# Mutating a minibinder against the ribosomal silencing factor RsfS

On the bacterial ribosomal silencing factor RsfS, the binder covers a patch of strands bearing aromatic and aliphatic side chains, bordered by loops, helices and several charged residues. The binder is an 88-residue miniprotein that meets this surface mainly with its second and third helices. Nothing here is measured: every structure and every effect on binding is a model's prediction.

Target sequence: MARTIANVLEDKKGEDILLLDIRELTDFTDYFVICSGTSDRMLKALADEVLERVRTMHGMKGRVEGLPQDGWLLIDYVDVVVHLFSPDRRDYYRLEELWGKGKVLLRLQ

Starting binder, which serves as the first lead: MLEEKVESFLELIEEYEEKAGKKIISEFFSPAVKLLIKNPDKKNLSVIKTALKFVIQLIERTKMLSDEQKEELKKKAEELIKEVEKKL

The predicted pose of the binder on its target:
Amino acid sequence: MARTIANVLEDKKGEDILLLDIRELTDFTDYFVICSGTSDRMLKALADEVLERVRTMHGMKGRVEGLPQDGWLLIDYVDVVVHLFSPDRRDYYRLEELWGKGKVLLRLQ
Amino acid sequence: MLEEKVESFLELIEEYEEKAGKKIISEFFSPAVKLLIKNPDKKNLSVIKTALKFVIQLIERTKMLSDEQKEELKKKAEELIKEVEKKL
């Protein structure tokens, strides 16, 4: 599922896609998928595409938190959490640095 | 004080995780939230609300905390969400 989400984001022109294996760091999820979108509309479009494709392919609903205009959305699939950021928010919060102990499985630019 | 309440909540998570021997939620959550609360404009407050909602889901899933600790933290997080909403 996590690799599928990363590919969906790439196909929808998401930027700086990162798949992290964090199973050795946490007990609340297995993977983070992190992606940048260049505008509020792009963030919304990326989220909608992931929700649609995961629903179709895996029959799973995600729990969405956040707002596109805030520059951070997440979709929680329990075993996978998808983080969609504006570039400014991604740099400011430095989340991938904080989780940099995770194993990078995939990086797409 | 909303900033003080948020910092107190973060300290409580850290205290409970330290007793459990791991600082998973506090290491993941505290640094980002501390940066946001230093500049609590409406966008940052909205992001703090998102973070608090996400933290509730993490607390529900972790096996590191007792049911009693989880209930206390969830209740405090929900109270903080309501306080943030008043400022939005």

1. The first design combines Q57D and L58W in helix 3 with T62Y in the following loop. Originally, Q57 rests against target R63, L58 touches target F28, and T62 hydrogen-bonds to target D27. The predicted verdict is greatly reduced binding. The model cannot place this binder reliably, so there are no new contacts to explain the loss.

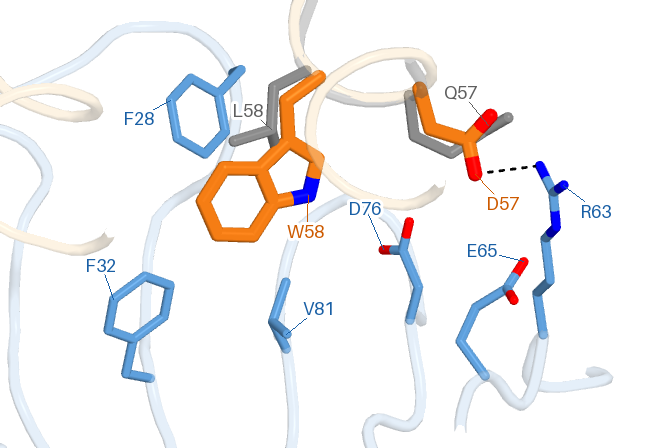
L58W and Q57D near target F28, R63 and D76, with old side chains gray, new ones orange and target residues blue. Here and below, any dashes link polar atoms that lie close in one sampled model; the description keeps to bonds found in a majority of the models.

2. A32P changes a helix 2 residue that grazes target L95, and Q57R lengthens the side chain beside target R63. With these mutations, the design is expected to outperform the starting binder, and it becomes the current lead. P32 lies against target Y93 and L98. R57 remains near the positive target R63 but forms salt bridges to target E65 and D76, which plausibly offset the repulsion. Either mutation could supply the gain.

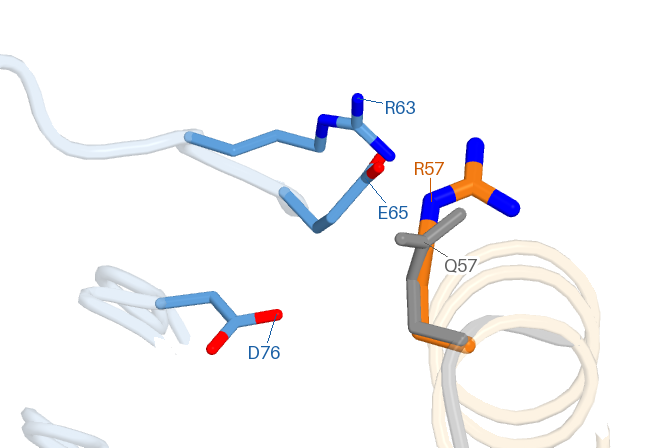
Q57R with target R63, E65 and D76.

3. Next come I24N, F54Y and L58A. I24 touches target L25, T26 and F28; F54 covers target L74, V81 and H83; and L58 meets target F28. Carrying all three, the binder forms a stronger predicted interaction and becomes the current lead. N24 hydrogen-bonds to target T26 and D27, Y54 contacts target F28, L74, D76 and V81, and A58 still reaches target F28. Together they may fit the target loop better.

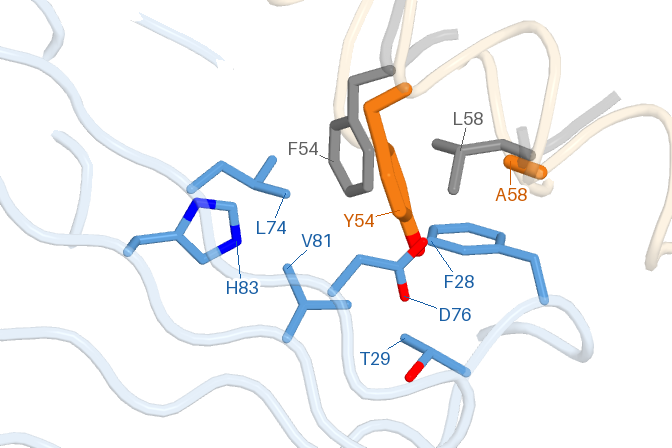
F54Y and L58A among target F28, L74, D76 and V81.

4. S46R, T50H and Y54N all alter helix 3. S46 hydrogen-bonds to target D70, T50 touches target E65, G66 and W72, and Y54 lies over the target's strands. The computed verdict is much weaker binding. R46 gains a salt bridge to target D70, and H50 hydrogen-bonds to target E65 and G66. However, N54 loses target F28, D76 and V81, and positions 50 and 51 leave target W72. The polar contacts apparently cannot repay the lost packing.

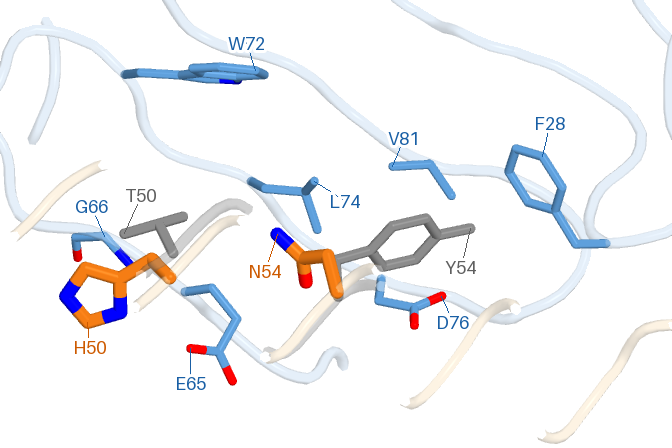
Y54N and T50H with target E65, G66, W72 and L74.

5. This design carries K43L, A51M and R61V. K43 brushes target Q69, D70 and R89, A51 sits against target W72, and R61 pairs with target D76 and touches target V78. The current lead is predicted to remain the better binder. L43 contacts target D70 and R89, M51 adds target Y93, and V61 meets target F28. Losing the salt bridges from R61 to target D76 and from R57 to target E65 may outweigh these additions.

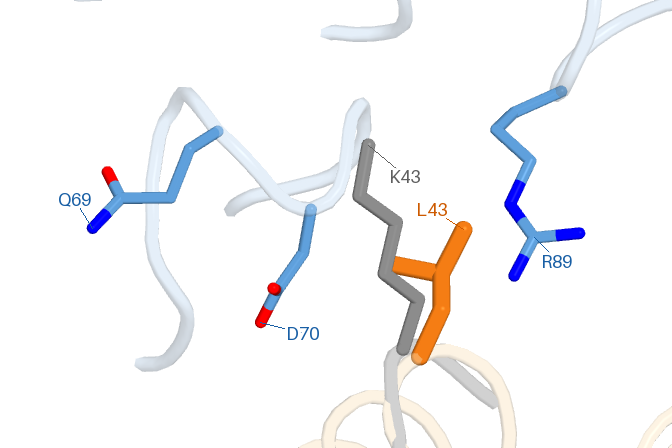
K43L beside target Q69, D70 and R89.

6. F29K replaces a helix 2 ring touching target F28, N39W changes a loop residue with no lasting target contact, and Y54L replaces the tyrosine over the strands. The modelled interaction is far weaker than the current lead's. The binder shifts on the target: K29 only skims target L98, while L54 touches target F28, W72 and L74 but misses D76 and V81. Removing two interface rings probably unsettles the fit.

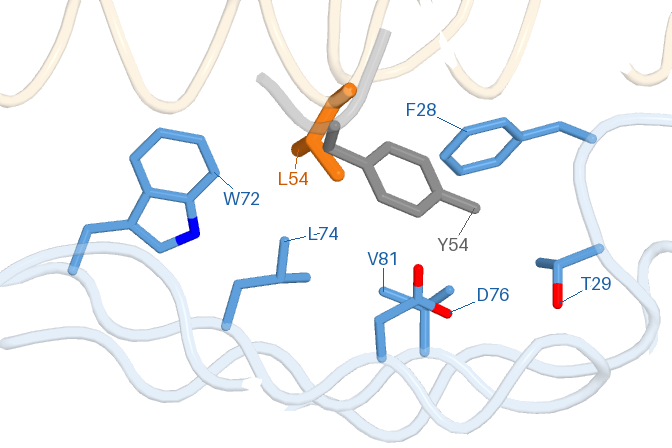
Y54L with target F28, W72, L74 and V81.

7. K22A, Y54K and A58W arrive together. Loop residue K22 hydrogen-bonds to the backbone of target E24, while Y54 and A58 both touch target F28. The predicted verdict is sharply reduced binding. A22 makes no stable contact, and K54 forms a salt bridge to target D76 but abandons the hydrophobic residues nearby. W58 still touches target F28, where its bulk may be awkward.

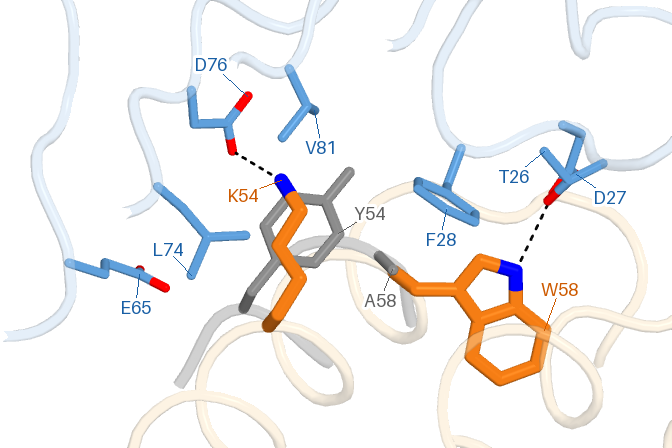
Y54K and A58W near target F28, L74, D76 and V81.

8. The mutations are N24Y, K53R and Y54V. N24 hydrogen-bonds to target T26 and D27, K53 leans on target E65, and Y54 spans target F28, L74, D76 and V81. If they go ahead, the design is expected to bind less well than the current lead. Y24 lies along the target loop without the side-chain hydrogen bonds, R53 keeps target E65, and V54 reaches only target E65 and L74. The changes at 24 and 54 are both plausible causes.

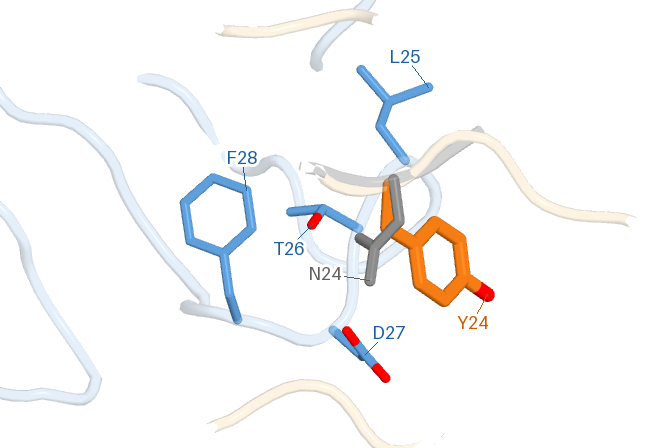
N24Y beside target L25, T26, D27 and F28.

9. N24K is paired with Y54V, again replacing the asparagine on the target loop and the tyrosine over the strands. Carrying the pair, the binder forms a weaker predicted interaction than the current lead. K24 uses its backbone to hydrogen-bond to target L25 and T26, and V54 again touches just target E65 and L74. Valine seems too short for this site, although neither design tests it alone.

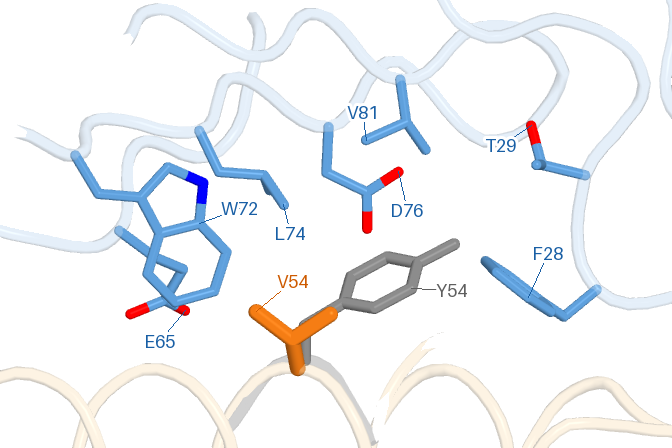
Y54V with target F28, E65, L74 and V81.

10. This design combines E27Y, F28I and Y54F. E27 forms a salt bridge to target K101, binder F28 nestles among target I22, L25, T26, F28, F32 and W99, and Y54 covers the strands. The computed verdict is essentially unchanged binding, so the current lead stays. Y27 touches target L25 and K101, I28 retains much of its hydrophobic site, and F54 keeps the tyrosine's partners. The ring at 54 probably matters more than the hydroxyl.

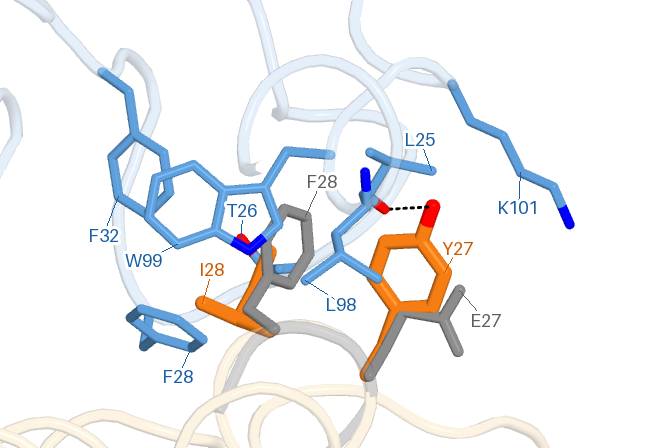
F28I and E27Y among target L25, F32, W99 and K101.

11. N24A, F29W and R57W alter, respectively, the hydrogen bonds to target T26 and D27, a contact with target F28, and the salt bridges to target E65 and D76. The current lead is predicted to be the better binder by far. A24 merely touches target T26, W29 turns to target W72 and H83, and W57 rests on target R63 and D76 without a charge to pair. The missing polar interactions are a likely cost.

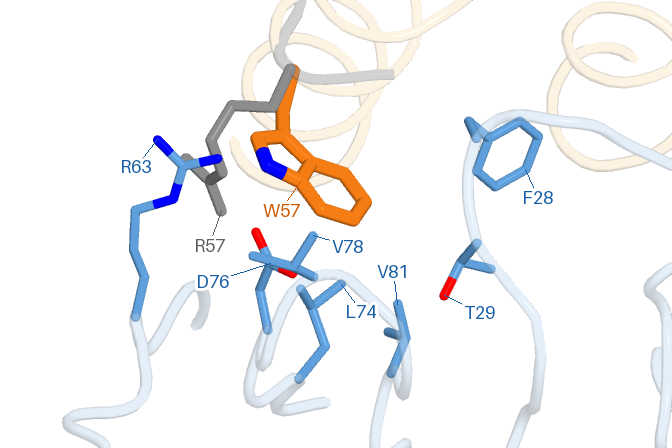
R57W near target R63, L74 and D76.

12. I25V, L35A and R57L each shorten a side chain. I25 touches target F28, L35 touches target Y92, and R57 bridges target E65 and D76. The modelled interaction is much weaker than the current lead's. V25 keeps its partner, A35 hardly reaches target Y92, and L57 contacts target R63 and D76 without salt bridges. This again suggests that the acidic pair favors arginine at 57.

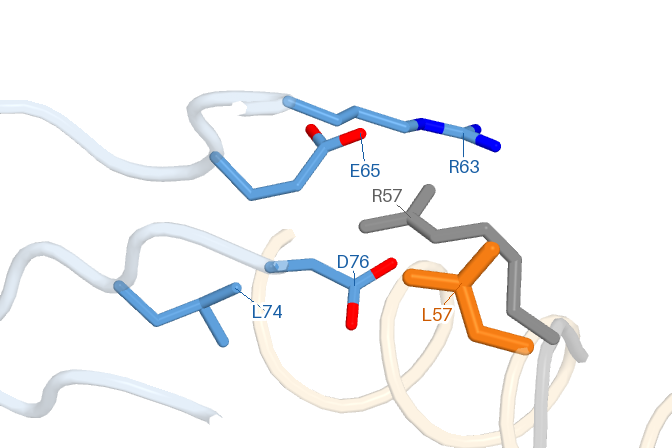
R57L with target R63, E65, L74 and D76.

13. L35E and I37K in helix 2 accompany V47T in helix 3. L35 lies against target Y92, I37 has no persistent partner on the target, and V47 touches target W72. The predicted verdict is improved binding, and this design becomes the current lead. E35 keeps target Y92, and K37 stays off the interface. T47 touches target D70 and W72 and hydrogen-bonds to target Y93, so adding a hydroxyl at valine's size may help. Elsewhere, binder F28 moves onto target W72 and L74, and N24 loses its hydrogen bonds.

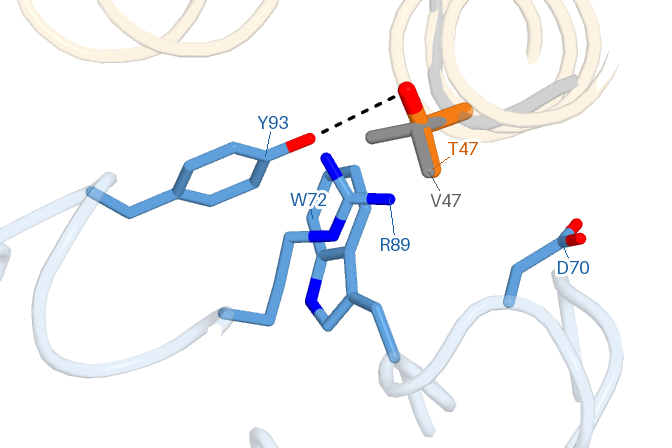
V47T among target D70, W72, R89 and Y93.

14. N24Q extends a residue now touching target T26 and F28, and Y54F removes the hydroxyl from the ring over the strands. With both in place, the design is expected to roughly match the current lead, which is retained. Q24 hydrogen-bonds to target T26 and D27, and F54 preserves the tyrosine's contacts. The restored hydrogen bonds bring no evident net gain, perhaps because water competes for them.

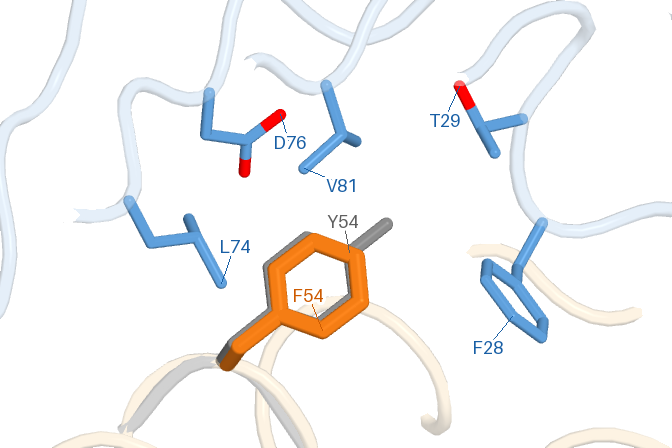
Y54F with target F28, L74, D76 and V81.

15. I25F enlarges a residue touching target F28, while A51S adds a hydroxyl next to target W72. Carrying these, the binder forms a far weaker predicted interaction than the current lead. F25 finds no stable contact, and neighboring N24 loses target T26 and F28. S51 still meets target W72, but binder F28 no longer does. Disturbed loop packing or polarity beside the tryptophan could be responsible.

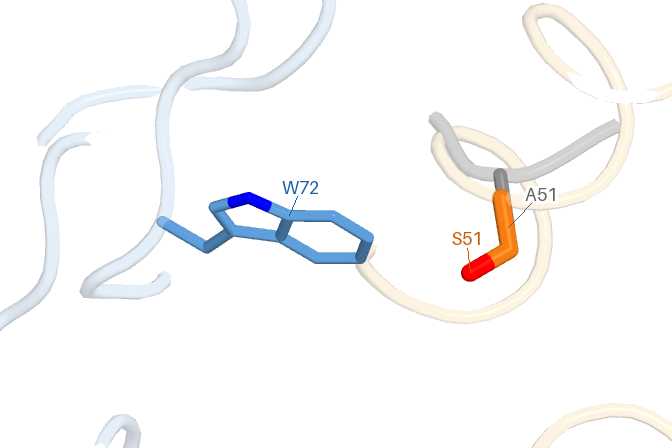
A51S beside target W72.

16. The mutations are P31Y, K43N and A51Y. P31 sits against target Y93 and L98, K43 against target D70, and A51 against target W72. The computed verdict is greatly reduced binding. Y31 trades target Y93 for R94, and N43 only grazes target D70 and R89. Y51 keeps target W72 while binder F28 loses target W72 and L74, which suggests crowding.

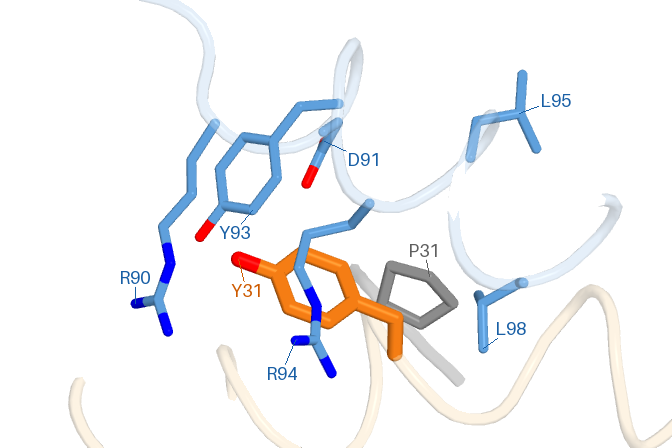
P31Y near target Y93, R94 and L98.

17. This design carries K22R, F28W and E35R. K22 now just brushes the target loop, binder F28 touches target W72 and L74, and E35 rests on target Y92. The current lead is predicted to remain the better binder. R22 has no stable contact, while W28 reaches target F28, F32, W72, H83 and W99. R35 hydrogen-bonds to target Y92 but approaches the positive target R94. That repulsion, plus lost hydrogen bonds from N44 to target R89 and S46 to target D70, may outweigh the broader packing.

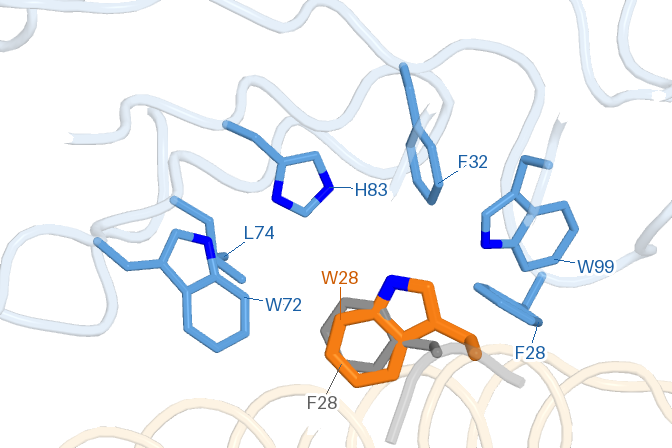
F28W among target F28, F32, W72, H83 and W99.

Design 13 is the best overall, with far stronger predicted binding than the start. It carries I24N, A32P, L35E, I37K, V47T, F54Y, Q57R and L58A.

Final sequence: MLEEKVESFLELIEEYEEKAGKKNISEFFSPPVKELKKNPDKKNLSTIKTALKYVIRAIERTKMLSDEQKEELKKKAEELIKEVEKKL

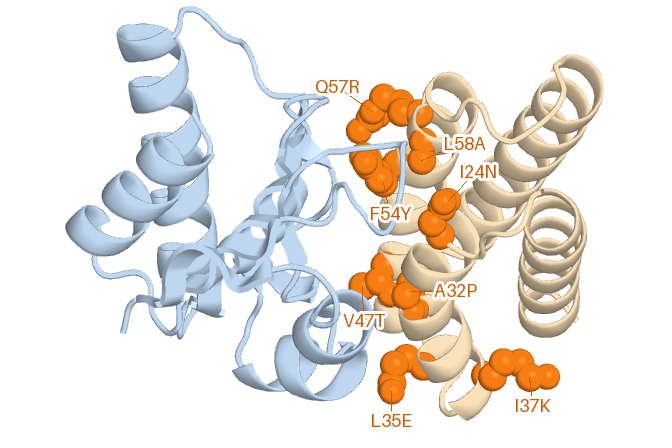
The final complex, with the target pale blue, the binder pale orange and side chains that differ from the start as orange spheres.

Because every design changes several residues, the preferences of single positions are inferences. The predictions favor an aromatic ring, tyrosine or phenylalanine, at binder position 54, covering target F28, L74 and V81. Beside it, they favor arginines at 57 and 61 for the acidic patch of target E65 and D76. Small side chains suit the target's rings: alanine at 51 against target W72, alanine at 58 against target F28, and threonine at 47 hydrogen-bonding to target Y93. Helix 2 adds hydrophobic packing through I25, F28, P31 and P32, while binder N44, S46 and T62 hydrogen-bond to target R89, D70 and D27.

The predictions disfavor designs with a nonaromatic residue at 54, an acidic or hydrophobic one at 57, tryptophan at 58, or any tested replacement for alanine at 51. They favor adding contacts only while the central packing and its neighboring salt bridges stay intact.